Student: The target is a Colicin D immunity protein domain-containing protein from Tardiphaga.

Its sequence is: MSDVSREYRDIIEDYLSEKMAIGDLVDVYLRKFKSDYRKIPAEEFYVLDEIFACLDCLTTDVDLIAEKPDFYLNESQLKDHLVKALARLS

The starting minibinder is: SVRAEALRKLLTRLLLGYRQRVVNAEEDGDADPEAFAREAEELRRFAREIGAEDIYDEFFAKQ

A model of the two together, with the target as the first chain:
Amino acid sequence: MSDVSREYRDIIEDYLSEKMAIGDLVDVYLRKFKSDYRKIPAEEFYVLDEIFACLDCLTTDVDLIAEKPDFYLNESQLKDHLVKALARLS
Amino acid sequence: SVRAEALRKLLTRLLLGYRQRVVNAEEDGDADPEAFAREAEELRRFAREIGAEDIYDEFFAKQ
């Protein structure tokens, strides 16, 4: 795992260990990923980009989850995705 | 709208992916600048079609 991807993993692990709230996870991850100009191995970037997409939809659509639950992840489903993503980064 | 917001998010991800491919190709010494220029123009056309050329312009202004 690259040093860049390790930084993202550490952020996710802080959330999963309840050191960070979901809203803080979203804000920190999305801002970091959008401004990251460093080289990331393609296989790792693919995983980090999928996490970005999940977090980006979650933040924007909280009210829409109530209207369209089949399209949006709840926090439990998000955690499942994050655990699987961390395994793919290792 | 939900659809318009989803398309803007998709454009952002496509631009981020494009940036990574360019960075990797240049570092590996096999960049094809004409192919990358064509990809950037295709992304610009998409951005115009969805009314989000502002995202495209901001992305490349910071290059």
């Amino acid at each position: 795992m690259s040093d860049v991807s390790r930084e993202y993993r550490d952020i996710i692990e802080d959330y999963l260990s309840e050191k960070m709230a979901i809203g803080d996870l979203v804000d920190v991850y999305l801002r970091k990923f959008k401004s990251d100009y460093r080289k990331i191995p393609a296989e790792e970037f693919y995983v980090l980009d999928e996490i970005f997409a999940c977090l980006d939809c979650l933040t924007t659509d909280v009210d829409l989850i109530a209207e369209k639950p089949d399209f949006y992840l709840n926090e439990s489903q998000l955690k499942d995705h994050l655990v699987k993503a961390l395994a793919r980064l290792s | 709208s939900v659809r318009a917001e989803a398309l803007r998010k998709l454009l952002t991800r496509l631009l981020l992916g494009y940036r990574q491919r360019v960075v990797n190709a240049e570092e590996d010494g096999d960049a094809d600048p004409e192919a990358f220029a064509r990809e950037a123009e295709e992304l610009r056309r998409f951005a115009r079609e969805i009314g989000a050329e502002d995202i495209y312009d901001e992305f490349f202004a910071k290059q």

Tutor: Every structure and binding outcome here is predicted from models of the complex, with nothing measured.

Student: What happens when the binder takes Thr12Gly and Gln20Ile together?

Tutor: Predicted affinity is far lower, and no reliable complex emerges. The binder's Gln20 hydrogen-bonds to the backbone of target Arg38 and rests against target Ile40 and Phe45, while its Thr12 only grazes target Lys34. Isoleucine's side chain cannot form that bond, and glycine tends to loosen helices, so either could be responsible.

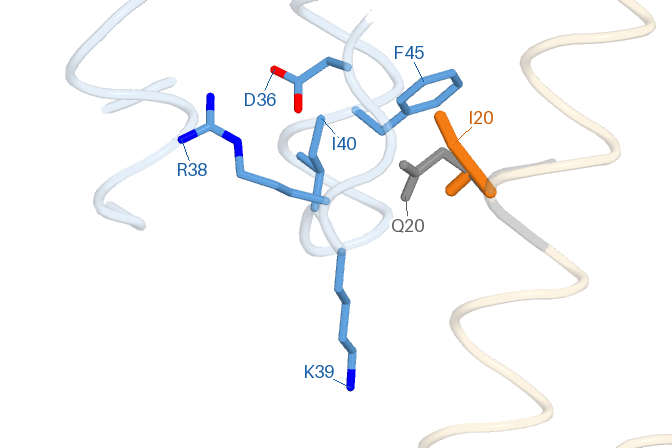
Gln20Ile is overlaid on the earlier pose, with the old side chain gray, the new one orange, and target residues including Arg38, Ile40 and Phe45 blue. Only one of the repeated predictions is pictured each time, with dashes for its possible hydrogen bonds; the discussion ignores those that don't recur across predictions.

Student: What about Leu16Met with Asn24Thr?

Tutor: That design ranks about level with the start, which remains the incumbent. Methionine meets target Phe33, Lys34 and Phe52 just as leucine does, suggesting that this patch accepts either hydrophobic side chain. Threonine retains little of asparagine's contact with target Lys39.

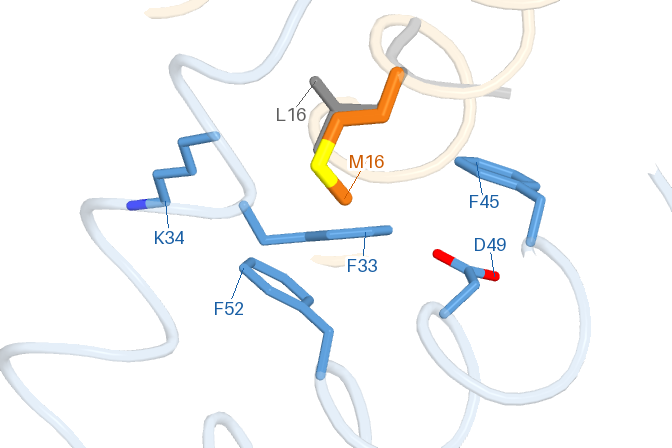
Leu16Met is shown with target Phe33, Lys34 and Phe52.

Student: And Arg19Phe?

Tutor: It is predicted to weaken binding greatly. The binder's Arg19 hydrogen-bonds to target Tyr37 and to the backbone of target Lys34 and Asp36, where a helix gives way to a loop. A phenyl ring cannot supply those bonds, which may be why the model finds no convincing placement.

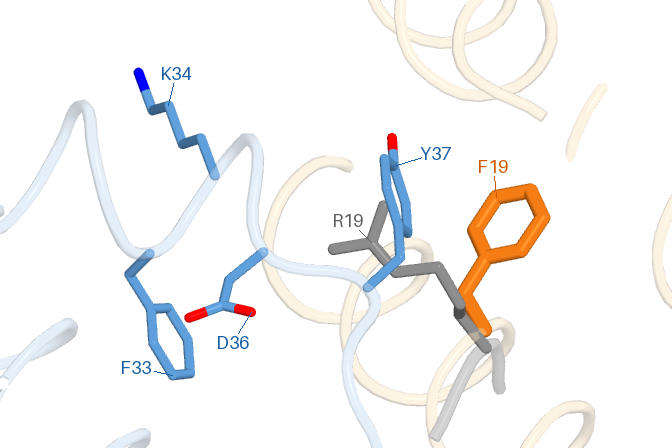
Arg19Phe appears beside target Lys34, Asp36 and Tyr37.

Student: How does Glu27Val fare?

Tutor: It ranks far higher and becomes the incumbent. Both side chains lie against target Lys39, and glutamate shows no salt bridge there to lose. Elsewhere, binder Ala6 and Lys9 gain contact with target Phe71, and binder Val23 shifts from target Lys39 to Arg38. Perhaps the helix seats better, but the local contact alone doesn't explain the gain.

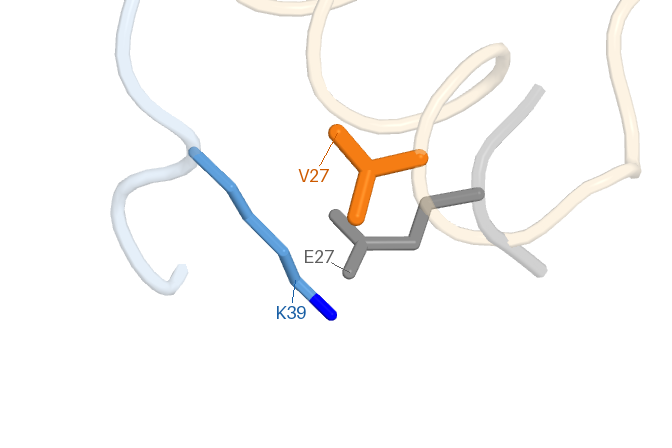
Glu27Val is shown next to target Lys39.

Student: With Val27 carried forward, what does Ala6Met do?

Tutor: Predicted affinity is essentially unchanged, so Ala6 stays. Methionine keeps alanine's contact with target Phe71 and extends to target Lys68. Among other shifts, however, binder Val2 leaves target Glu67, so gains and losses may cancel.

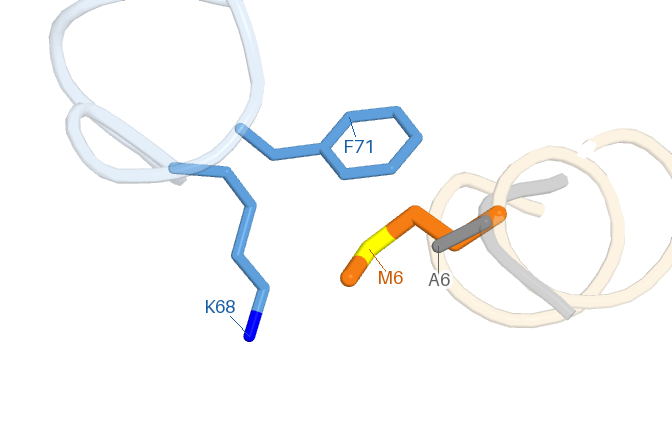
Ala6Met is drawn with target Lys68 and Phe71.

Student: What about Arg13Ala plus Gly17Ala?

Tutor: The design is much less likely to bind, by the model. Binder Arg13 forms a salt bridge with target Asp49 and lies across target Phe52 and Ala53, whereas alanine hardly reaches Asp49. At binder position 17, alanine sits more snugly against target Phe45 than glycine does. Losing arginine is the likelier cause, though the pairing leaves that unproven.

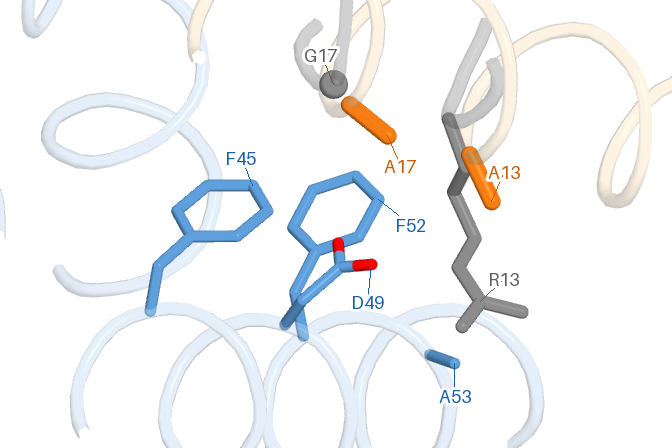
Arg13Ala and Gly17Ala appear with target Phe45, Asp49, Phe52 and Ala53.

Student: And Gly17Ser alone?

Tutor: It ranks about the same and isn't kept. Serine turns a glancing contact with target Phe45 into a fuller one, so there seems to be room for a small side chain, with no evident reward.

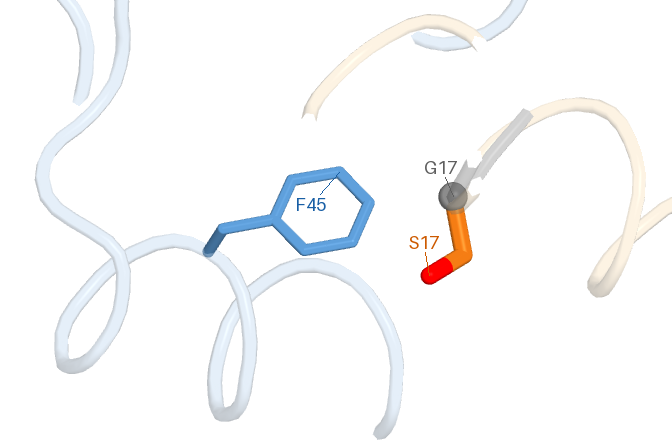
Gly17Ser is shown beside target Phe45.

Student: What comes of Val23Trp?

Tutor: Predicted affinity is much lower, with no dependable bound arrangement. Binder Val23 nestles against Tyr37 and Arg38 in the target's loop, and tryptophan's double ring is probably too bulky for that space.

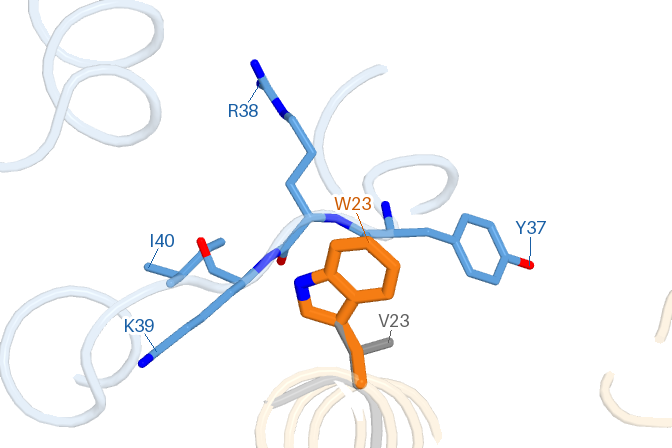
Val23Trp is superimposed on the earlier pose near target Tyr37, Arg38 and Lys39.

Student: How about Lys9Glu?

Tutor: This substitution is predicted to weaken binding sharply. Binder Lys9 makes a salt bridge with target Asp56, hydrogen-bonds to its backbone and touches target Phe71. The model cannot place the variant with confidence, plausibly because glutamate sets one negative charge against another.

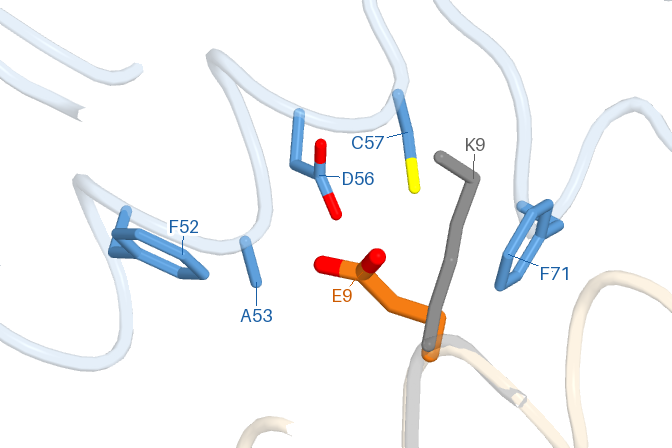
Lys9Glu is overlaid on the earlier pose by target Asp56 and Phe71.

Student: What does Tyr18Trp give?

Tutor: Predicted affinity is higher, making this the incumbent. Neither residue has a persistent contact with the target, so the interface doesn't explain it. Tryptophan might support the binder's own fold, but that is conjecture.

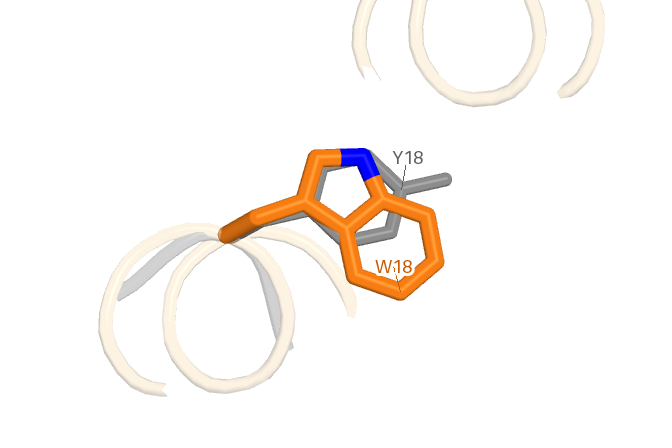
Tyr18Trp is shown with no target residue near enough to draw.

Student: Building on Trp18 and Val27, what about Gln20Lys?

Tutor: It ranks far lower and has no trustworthy docked structure. Glutamine's neutral amide bonds to the backbone of target Arg38, beside target Ile40 and Phe45. Lysine can donate hydrogen bonds too, but is longer and charged, so the site seems to need more than polarity. This time the loss belongs to position 20 alone.

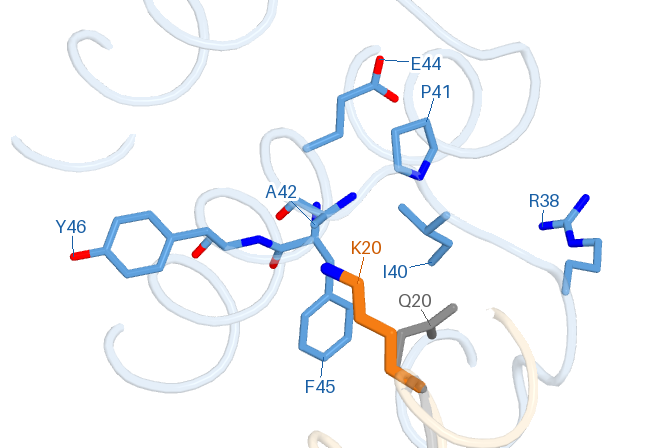
Gln20Lys is laid over the earlier pose with target Arg38, Ile40 and Phe45.

Student: Suppose Lys9Asn is combined with Arg19Phe?

Tutor: The pair is predicted to weaken binding. Asparagine gives up lysine's salt bridge but hydrogen-bonds to target Lys34 and Asp56. Phenylalanine still leans on target Tyr37, without arginine's hydrogen bonds. Binder Val2 and Ala6 lose contacts, while binder Thr12 and Leu16 gain some. The drop is milder than for Arg19Phe alone, but the incumbent has changed too, so asparagine can't be credited.

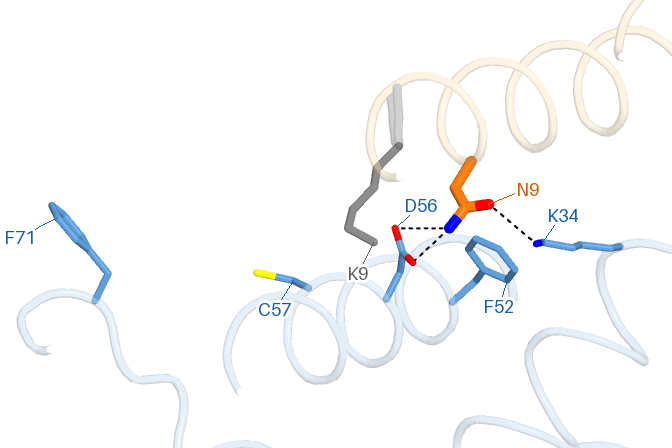
Lys9Asn is drawn with target Lys34, Phe52 and Asp56.

Student: And Arg13Met with Val23Ala?

Tutor: By the model, binding is far less likely, and the binder's placement is uncertain. Methionine lacks the charge that pairs arginine with target Asp49, and alanine offers less surface than valine to target Tyr37 and Arg38. Either loss, or both, could matter.

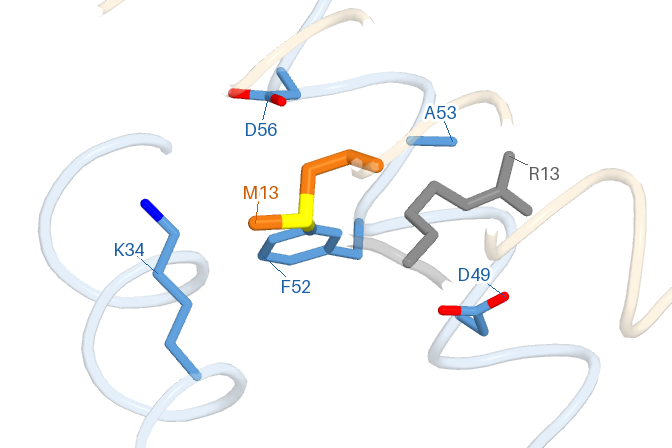
Arg13Met appears near target Asp49, Phe52 and Ala53.

Student: What does Ala6Met do now that the binder has Trp18?

Tutor: The ranking again hardly moves, and the incumbent stands. Methionine adds target Lys68 to the existing Phe71 contact. Binder Val23 picks up target Lys39, while binder Val2 parts from target Tyr72.

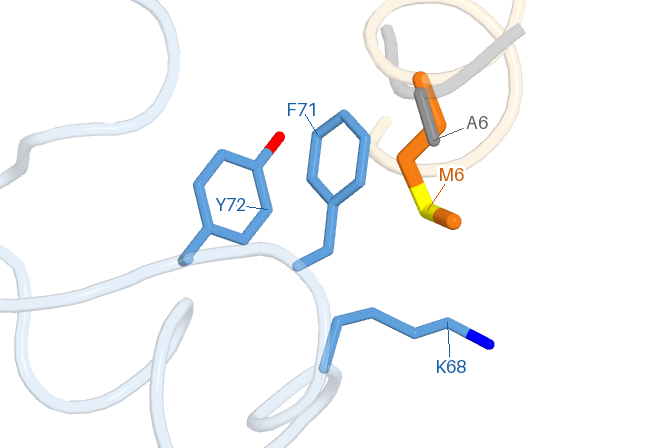
Ala6Met is shown with target Lys68, Phe71 and Tyr72.

Student: How does Arg19His compare?

Tutor: Predicted affinity is far lower, with no well-defined complex. Histidine can form hydrogen bonds, but it is shorter and mostly uncharged. It probably cannot span target Tyr37 and the backbone of target Lys34 and Asp36 as arginine does.

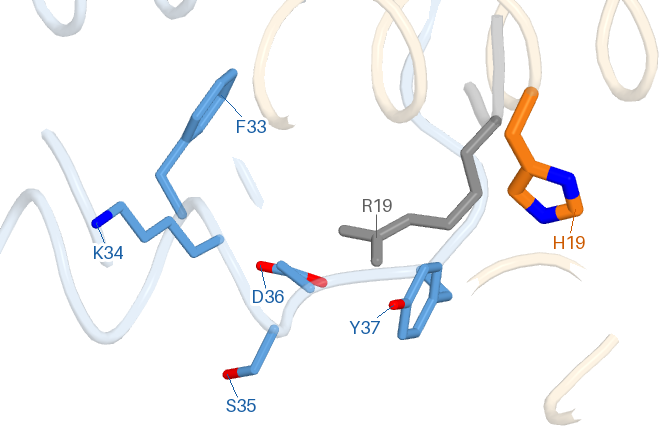
Arg19His is drawn beside target Lys34, Asp36 and Tyr37.

Student: What about Val23Tyr?

Tutor: That design ranks much lower, and the model settles on no clear binding mode. As with tryptophan, an aromatic ring presumably crowds the spot where valine meets target Tyr37 and Arg38.

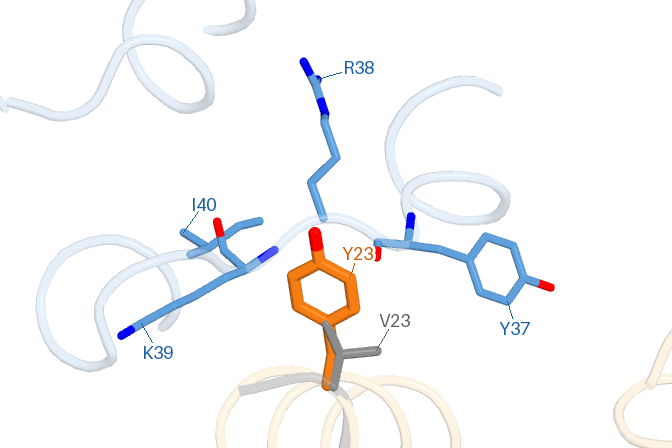
Val23Tyr is superimposed on the earlier pose by target Tyr37, Arg38 and Lys39.

Student: And Ala6Met together with Val23Ile?

Tutor: They are predicted to strengthen binding, and both enter the incumbent. Isoleucine keeps valine's contacts with target Tyr37 and Arg38 and adds Lys39. Methionine again reaches target Lys68 as well as Phe71, though binder Arg19 loses its bond to the backbone of target Asp36. Since Ala6Met alone is neutral on the same incumbent, the gain points to isoleucine's slightly fuller fit, by itself or in concert with methionine.

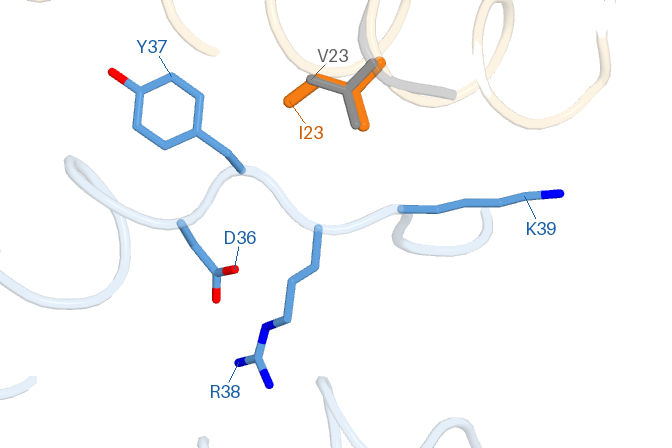
Val23Ile appears with target Tyr37, Arg38 and Lys39.

Student: From that design, what does Leu16Ala do?

Tutor: It makes binding much less likely, by the model. Leucine covers target Phe33, Lys34 and Phe52, while alanine merely brushes target Phe33 and Phe45. Neighboring contacts rearrange, and binder Arg19 loses its hydrogen bond to target Tyr37. A methyl group probably leaves this aromatic patch underfilled.

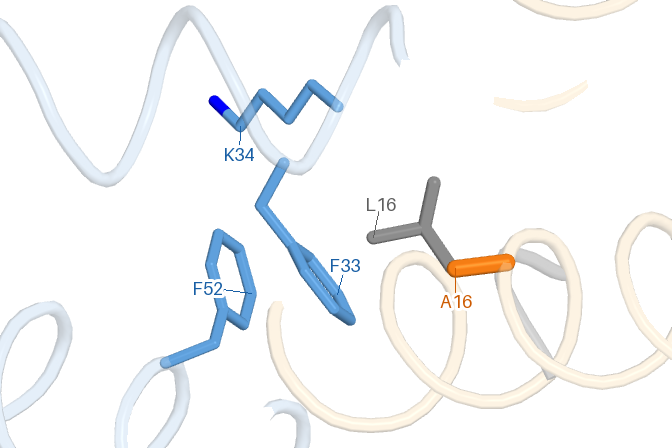
Leu16Ala is shown against target Phe33, Lys34 and Phe52.

Student: And Ile23Asp?

Tutor: It ranks far lower, with no credible bound structure. Isoleucine lies along target Tyr37, Arg38 and Lys39. The basic residues might seem to invite an acid, but the site apparently prefers nonpolar contact, and burying a carboxylate means stripping away its water.

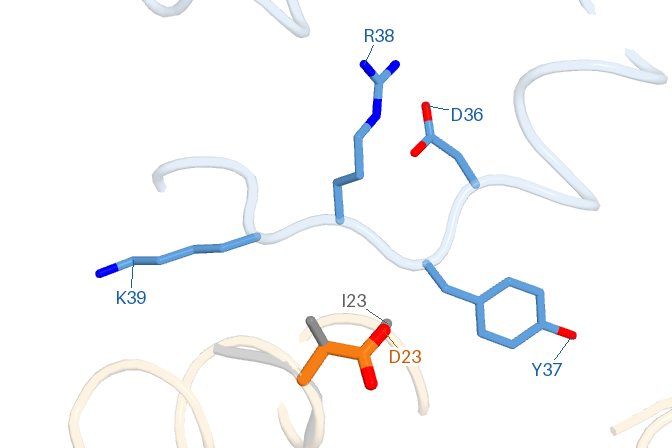
Ile23Asp is overlaid on the earlier pose near target Tyr37, Arg38 and Lys39.

Student: Which design comes out best overall?

Tutor: The one carrying Ala6Met, Tyr18Trp, Val23Ile and Glu27Val. Its predicted affinity is far higher than the start's, and its interface is modeled with confidence.

Its sequence is: SVRAEMLRKLLTRLLLGWRQRVINAEVDGDADPEAFAREAEELRRFAREIGAEDIYDEFFAKQ

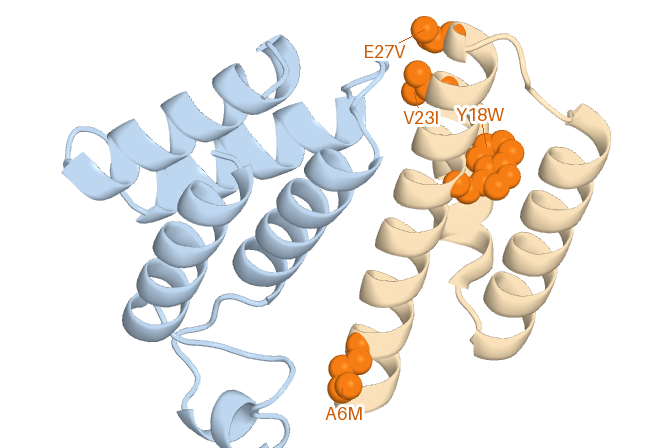
The whole final complex is shown with the target pale blue, the binder pale orange, and side chains that differ from the start as orange spheres.

Student: So what does this target want from a binder?

Tutor: The predictions favor a first helix that presents polar anchors around a hydrophobic center. Binder Lys9 and Arg13 pair with target Asp56 and Asp49, respectively, although the case for Arg13 rests on double substitutions. Binder position 16 needs a sizable nonpolar side chain, leucine or methionine, against target Phe33 and Phe52. Binder Arg19 and Gln20 supply hydrogen bonds to the target's backbone, and none of their replacements ranks as well.

Along the target's loop from Tyr37 to Lys39, the model prefers a medium, branched hydrophobic residue at binder position 23, with isoleucine in the best design, and valine over glutamate at 27. Binder Asp28, never varied, provides the salt bridge to target Lys39. Tryptophan is favored at binder position 18 without steady target contact, while positions 6 and 17 tolerate some change.

The predictions argue against an acid at binder position 9, aromatic rings or aspartate at 23, shrinking Leu16 to alanine, and giving up the polar interactions of Arg13, Arg19 or Gln20.